# Minibinder mutations at the surface of a HigA family antidote protein

The target is an addiction module antidote protein of the HigA family, from the endosymbiont GvMRE of Glomus versiforme. Its site comprises a loop (F10 to I15), an adjoining helix (T19 to E24) and a largely helical stretch from S72 to K89, mixing hydrophobic side chains with glutamates.

Target sequence: MKTTNKQEKFVVKPIHPGTILREEILIPRDISPQELADALQVSKEQIKWVCEERADITPDLAARLAFYFGSSVELWLNLQLSYEEELAKAKMETIKKQITPYKAKPESLKHAPTR

Starting binder, a 64-residue minibinder: GLSPSQLRAQQEVARLQLRIIKRALREGSLSRADAIAQLRRLAASPFLDDAARRLYEEYIREIQ

The predicted pose of the binder on its target:
């Protein structure tokens, strides 16, 4: 009998906040990255990089998106946090192989009792 | 407690993330098993309000 664990090897990418911006906001409203960049007074490159899932939504961009679209700032910050949380958790198996957990030091090791 | 706006934001995030996952399932770019795994990761977040967490859990039950 052979056991395969292919589901554990298949890593589904976390949803980048740029996916939400592109697919749920811009495309349905027929807004181009250039039009959004002009409206928000940010560079077109910043908007394109976010939509391409290559850049974060920064606090500044989150505030601009919230004001422009009438959403909460928390919406955008939480989308970014959710993405970063998933990335961090996915890295944990590798990190466990690289570093050792913190061990608290005795308060006064060099003066420890000889008992 | 969370403010009403913080509760709304968490639920809005969950609804938006669900729309992305539902679209991927419909288009065939995401398998059912992978969708369930992703939904479980999202639902496990310690930052979620119970209402937002339930949105993910309800959909898991729907597609299992």
């Amino acid at each position: 009998m052979k056991t395969t664990n292919k589901q554990e090897k298949f890593v589904v990418k976390p949803i980048h906040p740029g996916t939400i911006l592109r697919e749920e906001i811009l495309i349905p409203r027929d807004i181009s990255p250039q039009e959004l960049a002009d409206a928000l007074q940010v560079s077109k490159e910043q908007i394109k990089w976010v939509c391409e899932e290559r850049a974060d939504i920064t606090p500044d961009l989150a505030a601009r998106l919230a004001f422009y679209f009438g959403s909460s700032v928390e919406l955008w910050l939480n989308l970014q946090l959710s993405y970063e949380e998933e990335l961090a958790k996915a890295k944990m198996e590798t990190i466990k192989k690289q570093i050792t957990p913190y061990k608290a030091k005795p308060e006064s090791l060099k003066h420890a009792p000889t008992r | 407690g969370l403010s009403p706006s913080q509760l709304r934001a968490q639920q809005e995030v969950a609804r938006l993330q669900l729309r992305i996952i539902k679209r991927a399932l419909r288009e065939g770019s995401l398998s059912r098993a992978d969708a369930i795994a992703q939904l479980r990761r999202l639902a496990a977040s310690p930052f979620l309000d119970d209402a937002a967490r339930r949105l993910y859990e309800e959909y898991i039950r729907e597609i299992q």

All structures and binding outcomes here are computed, and none are measured. Each variant is compared with its parent, the best design up to that point. Mutations always belong to the binder.

## A24R

Binder A24, on helix 1, has no steady target contact. The predicted effect of A24R on affinity is beneficial, and the mutation is carried forward. The arginine forms a salt bridge with target E23, which probably outweighs its proximity to the like-charged target R22.

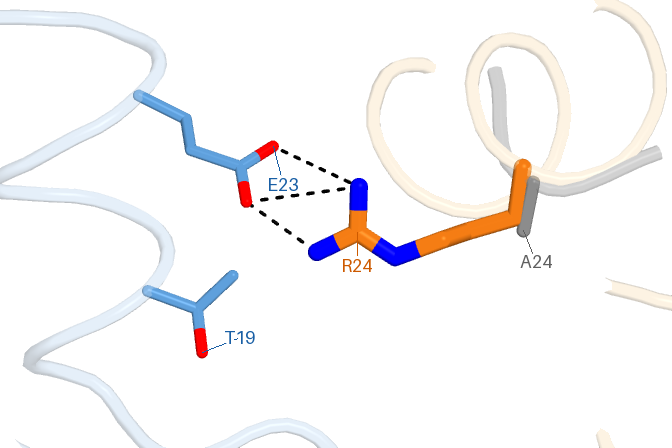
A24R beside target T19 and E23, with the old side chain gray, the new one orange and target residues blue. Each close-up shows one of several predicted models, with close polar atoms joined by dashes; the text counts only contacts that most of the models share.

## K22R, Q38A and A51S

Binder Q38, on helix 2, rests against target V12 and hydrogen-bonds to the backbone of target K13, while K22 (helix 1) and A51 (helix 3) lack steady contacts. The computed binding call is a gain, and all three mutations join the parent.

A38 keeps the V12 contact without the hydrogen bond, and the other new residues stay off the target. Binder R41 now packs against target E86, perhaps helped by a smaller neighbor, but no mutation can be credited alone.

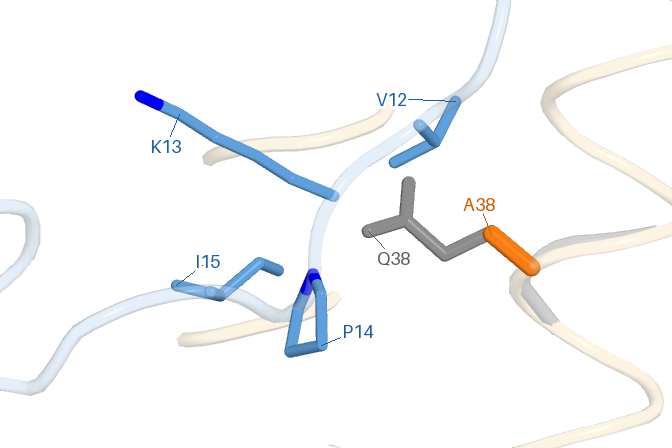
Q38A with target V12, K13, P14 and I15.

## S31H

Binder S31 lies in a loop and only grazes target F10. With S31H, predicted affinity holds, and the parent is retained. Histidine makes equally marginal contact, suggesting that this position contributes little.

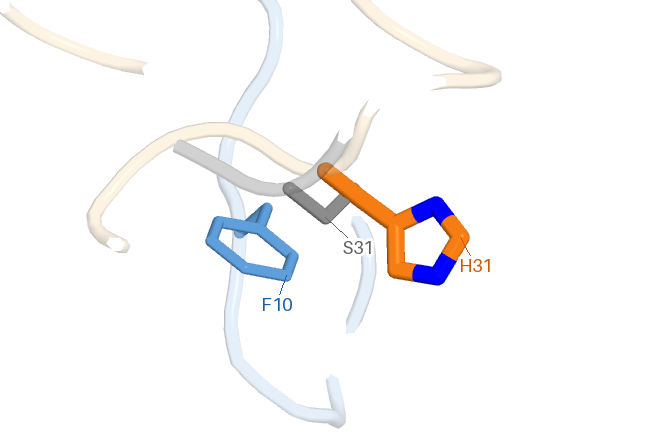
S31H with target F10.

## V13F and L16N

On binder helix 1, V13 sits against target N78 and L79, and L16 against target I20, E24 and L75. Carrying V13F and L16N, the design is predicted to bind far more weakly, and the parent stays.

No reliable bound arrangement emerges. Phenylalanine may crowd the valine's space, and asparagine is a poor match for the hydrophobic leucine site; either could be responsible.

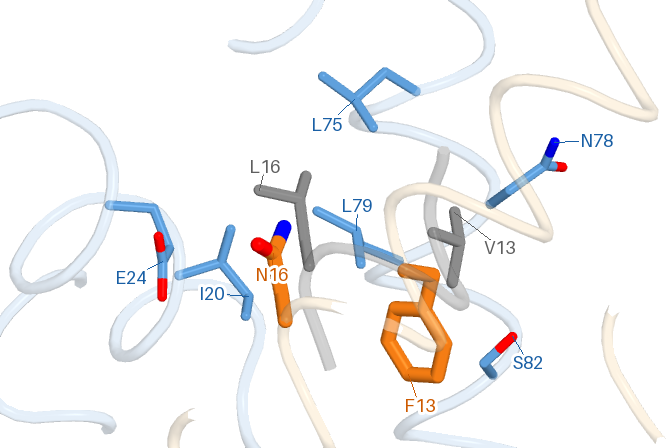
V13F and L16N with target I20, E24, L75, N78, L79 and S82.

## R24L

Binder R24 pairs with target E23 and lies near target R22. Relative to the parent, R24L is predicted to disfavor complex formation, so arginine remains.

Leucine reaches target F10, but the salt bridge is gone and binder I20 loses contact with target E23. The charge pair appears more valuable than the hydrophobic contact.

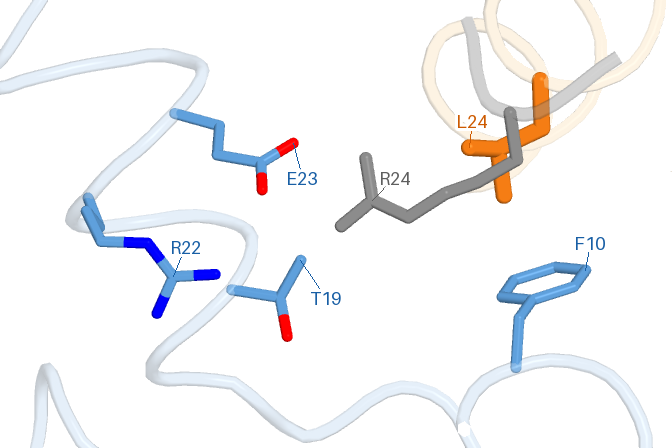
R24L with target F10, T19, R22 and E23.

## V13Y, D34N and A44I

Binder V13 contacts target N78 and L79; on helix 2, D34 meets target V12 and A44 brushes target K89. This variant is modelled as binding much more loosely and is dropped.

Y13 extends to target S82, N34 contacts target F10 and hydrogen-bonds to its backbone, and I44 has no steady partner. Binder I21 loses target I15, hinting that the bulky tyrosine displaces helix 1, although its effect is not isolated.

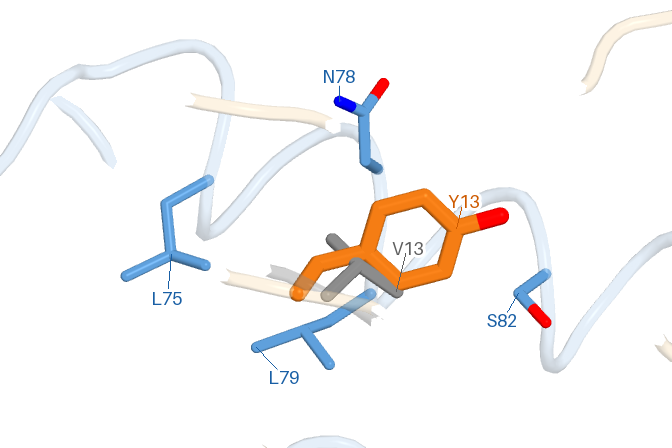
V13Y with target L75, N78, L79 and S82.

## A9Q, R23Y and R41K

On binder helix 1, A9 lies against target E74, and R23 forms salt bridges with target E23 and E24. Binder R41, on helix 2, hydrogen-bonds to the target V12 backbone and both packs and pairs with target E86. The expected effect on affinity is strongly detrimental, leaving the parent in place.

The complex cannot be modelled with confidence. Tyrosine removes a positive charge, and lysine lacks arginine's branched hydrogen-bonding group, so both sets of polar contacts may suffer. The larger Q9 could also contribute.

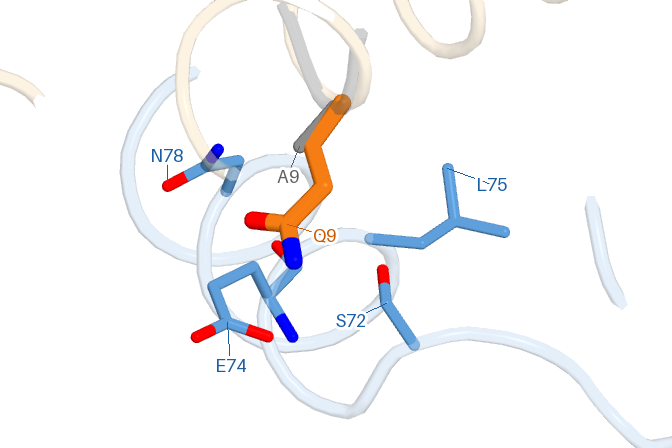
A9Q laid onto the parent's pose, with target S72, E74, L75 and N78.

## E12W and R41I

Binder E12, on helix 1, skims target S72 and L75, while R41 links target V12 and E86. The computed binding call is a large loss, and neither mutation is kept.

The binder has no dependable placement. Isoleucine cannot supply arginine's side-chain hydrogen bond or salt bridge, and tryptophan may be too large, but their effects cannot be separated.

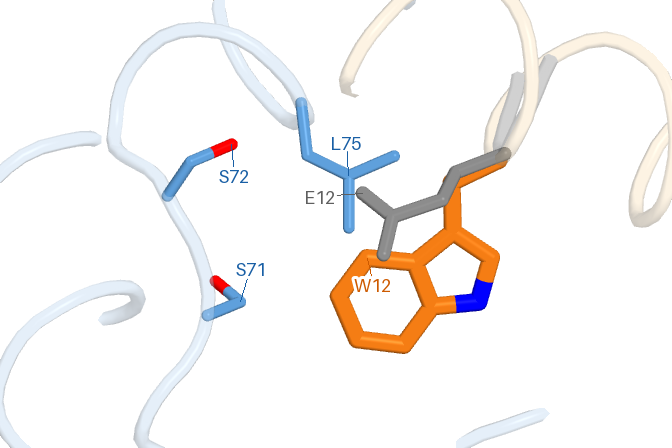
E12W laid onto the parent's pose, with target S71, S72 and L75.

## L39A and F47L

Binder L39, on helix 2, makes no steady target contact, and F47, in the following loop, lies against target E85. As a result of L39A and F47L, predicted affinity increases, and this variant becomes the parent.

L47 contacts target L81 instead, plausibly a better hydrophobic match than a ring against glutamate. A39 stays off the target, though it could act through the binder's own packing.

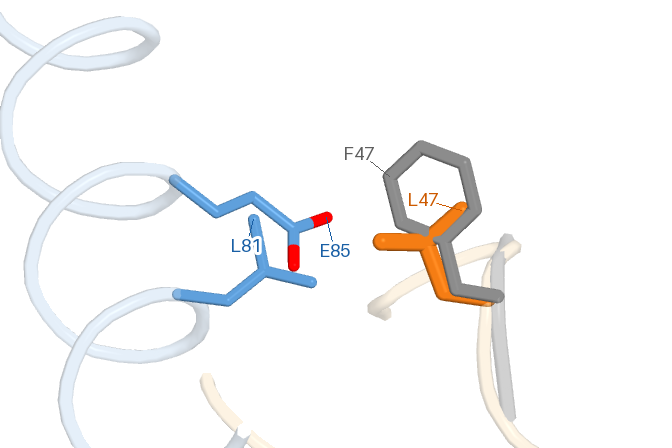
F47L with target L81 and E85.

## V13Y and I20W

Binder V13 meets target N78 and L79, and binder I20, also on helix 1, nestles among target I15, T19, I20, E23 and E24. Carrying both mutations, the design is expected to be a much weaker binder and is set aside.

W20 keeps those neighbors and hydrogen-bonds to target E23, while Y13 adds target L75 and S82. Binder E12 and R19 gain hydrogen bonds, and binder Q17 trades target I15 for L79. These contacts do not explain the loss, though two large rings may strain the fit.

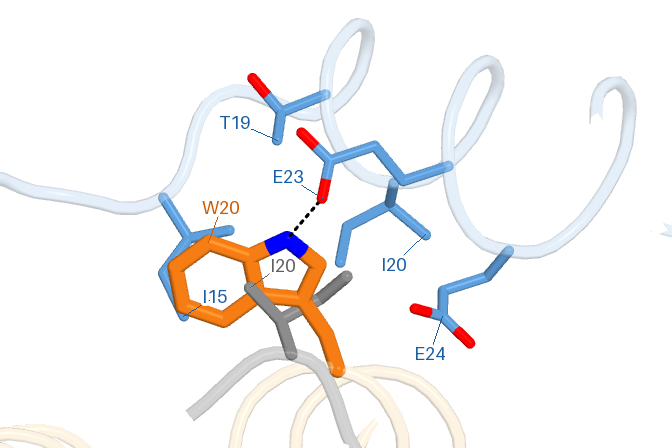
I20W with target I15, T19, I20, E23 and E24.

## L2M and Y56R

Neither binder L2, near the N-terminus, nor Y56, on helix 3, steadily touches the target. Relative to the parent, the pair is predicted to strongly disfavor complex formation and is not adopted.

The replacements also stay off the target, so contacts offer no explanation. Losing the tyrosine might disturb the binder's fold.

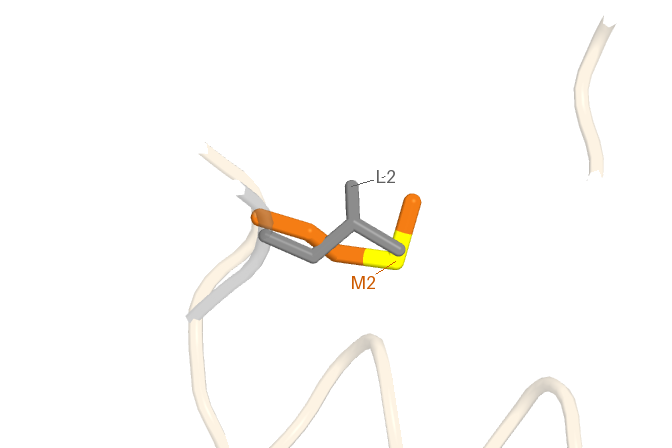
L2M, with no target residue close enough to be drawn.

## R41L and L42F

Binder R41 engages target V12 and E86, and neighboring L42 lightly touches target S82 and E86. The variant is modelled as binding more loosely, so the parent stands.

L41 only grazes target E86 and K89, without arginine's polar bonds. F42 reaches target I15, but binder I21 loses that residue and binder L30 loses target V12. The missing arginine and crowding by phenylalanine are both plausible causes.

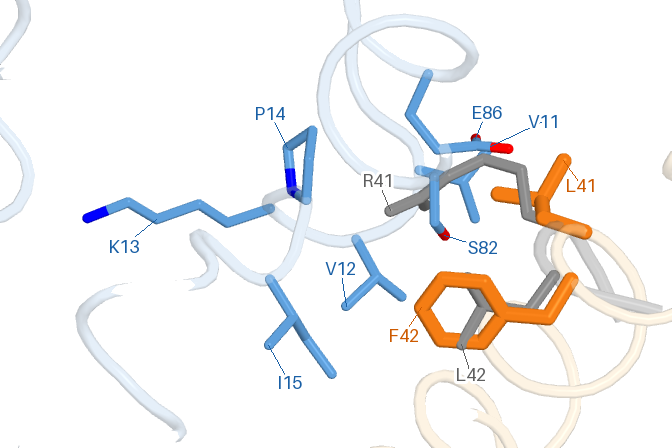
R41L and L42F with target V11 through I15, S82 and E86.

## I21D and R24P

On binder helix 1, I21 covers target I15 and R24 pairs with target E23. The predicted effect on affinity is severely detrimental, and both mutations are discarded.

No trustworthy complex is obtained. Aspartate would put charge against a hydrophobic residue, while proline removes the salt bridge and may distort the helix.

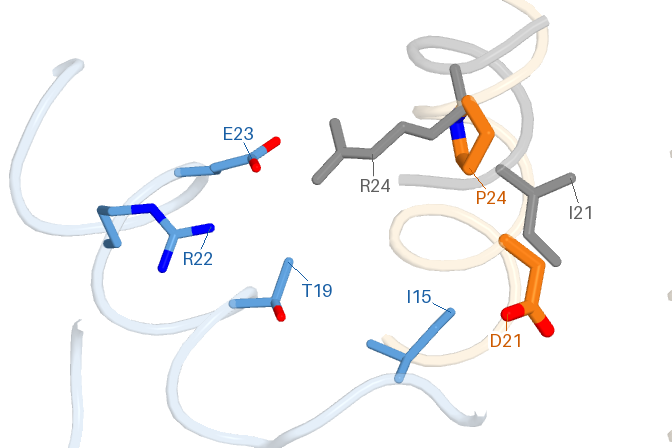
R24P and I21D laid onto the parent's pose, with target I15, T19, R22 and E23.

## A38L

Binder A38 rests against target V12. The computed binding call for A38L is no change, and alanine is retained. Leucine touches both target V12 and I15, but binder L30 loses its V12 contact, so the changes may cancel.

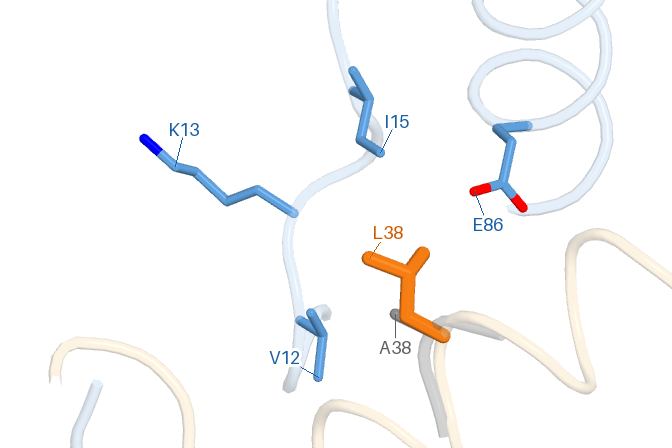
A38L with target V12, K13, I15 and E86.

## A9I, D34V and A44L

Binder A9 contacts target E74, D34 contacts target V12, and A44 just reaches target K89. With these mutations, predicted affinity decreases, and the parent is kept.

I9 adds target N78, V34 and L44 keep their predecessors' contacts, and binder L42 settles against target E86. The contacts leave the decline unexplained, although larger or more hydrophobic groups may suit these partly polar surroundings poorly.

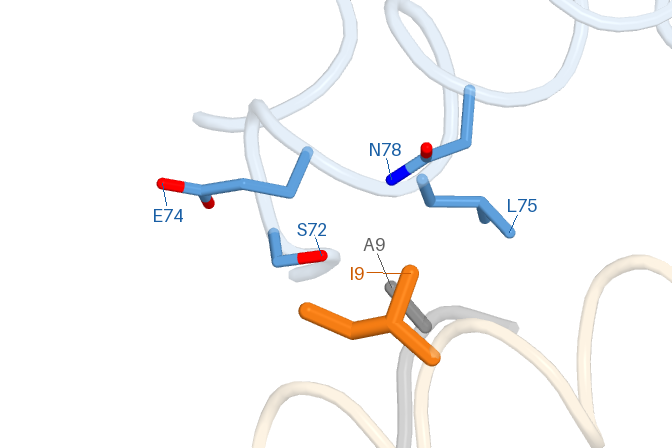
A9I with target S72, E74, L75 and N78.

## R19K

Binder R19, on helix 1, lies along target E24 and forms a salt bridge with it. Carrying R19K, the design is predicted to bind about as well as the parent, which is retained.

Lysine keeps the packing and positive charge without the salt bridge. That bond may be dispensable because binder R23 also pairs with target E24 in the parent.

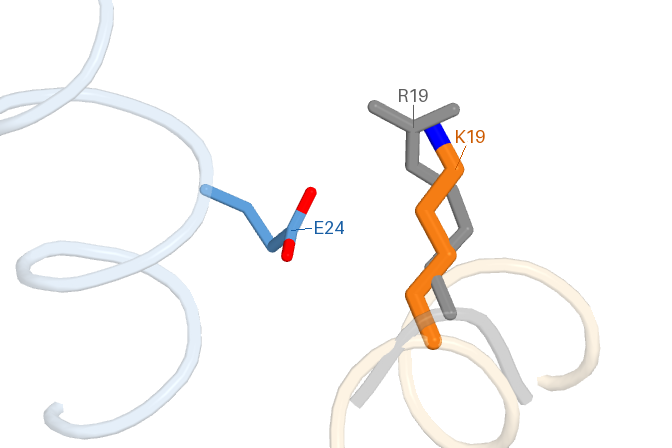
R19K with target E24.

## Final design

The best design carries K22R, A24R, Q38A, L39A, F47L and A51S. It is predicted to bind far better than the starting binder, with a confidently modelled interface.

Final sequence: GLSPSQLRAQQEVARLQLRIIRRRLREGSLSRADAIAAARRLAASPLLDDSARRLYEEYIREIQ

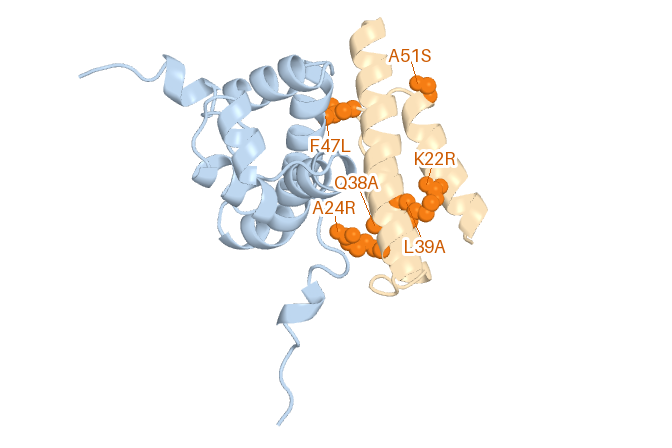
The final complex, with the target pale blue, the binder pale orange and side chains that differ from the start as orange spheres.

## What the target wants from a binder

The predictions favor aliphatic side chains along binder helix 1: V13, L16, I20 and I21 cover the surface around target I15, I20, L75 and L79, while binder Q17 hydrogen-bonds to target S82. Positive residues suit target E23 and E24, with binder R23 pairing with both and the clearest evidence supporting binder R24. Lysine serves as well as arginine at binder position 19.

Beyond that helix, the models favor binder R41 between the target V12 backbone and E86, and L47 against target L81. Binder position 38 accepts alanine or leucine beside target V12, and position 31 accepts serine or histidine.

The predictions argue against aromatic residues at binder positions 13 and 20, polar residues at 16 and 21, proline within helix 1, and replacing R41, although all these lessons come from combined mutations. Extra contacts do not guarantee better predicted binding, and changes away from the interface can still be costly.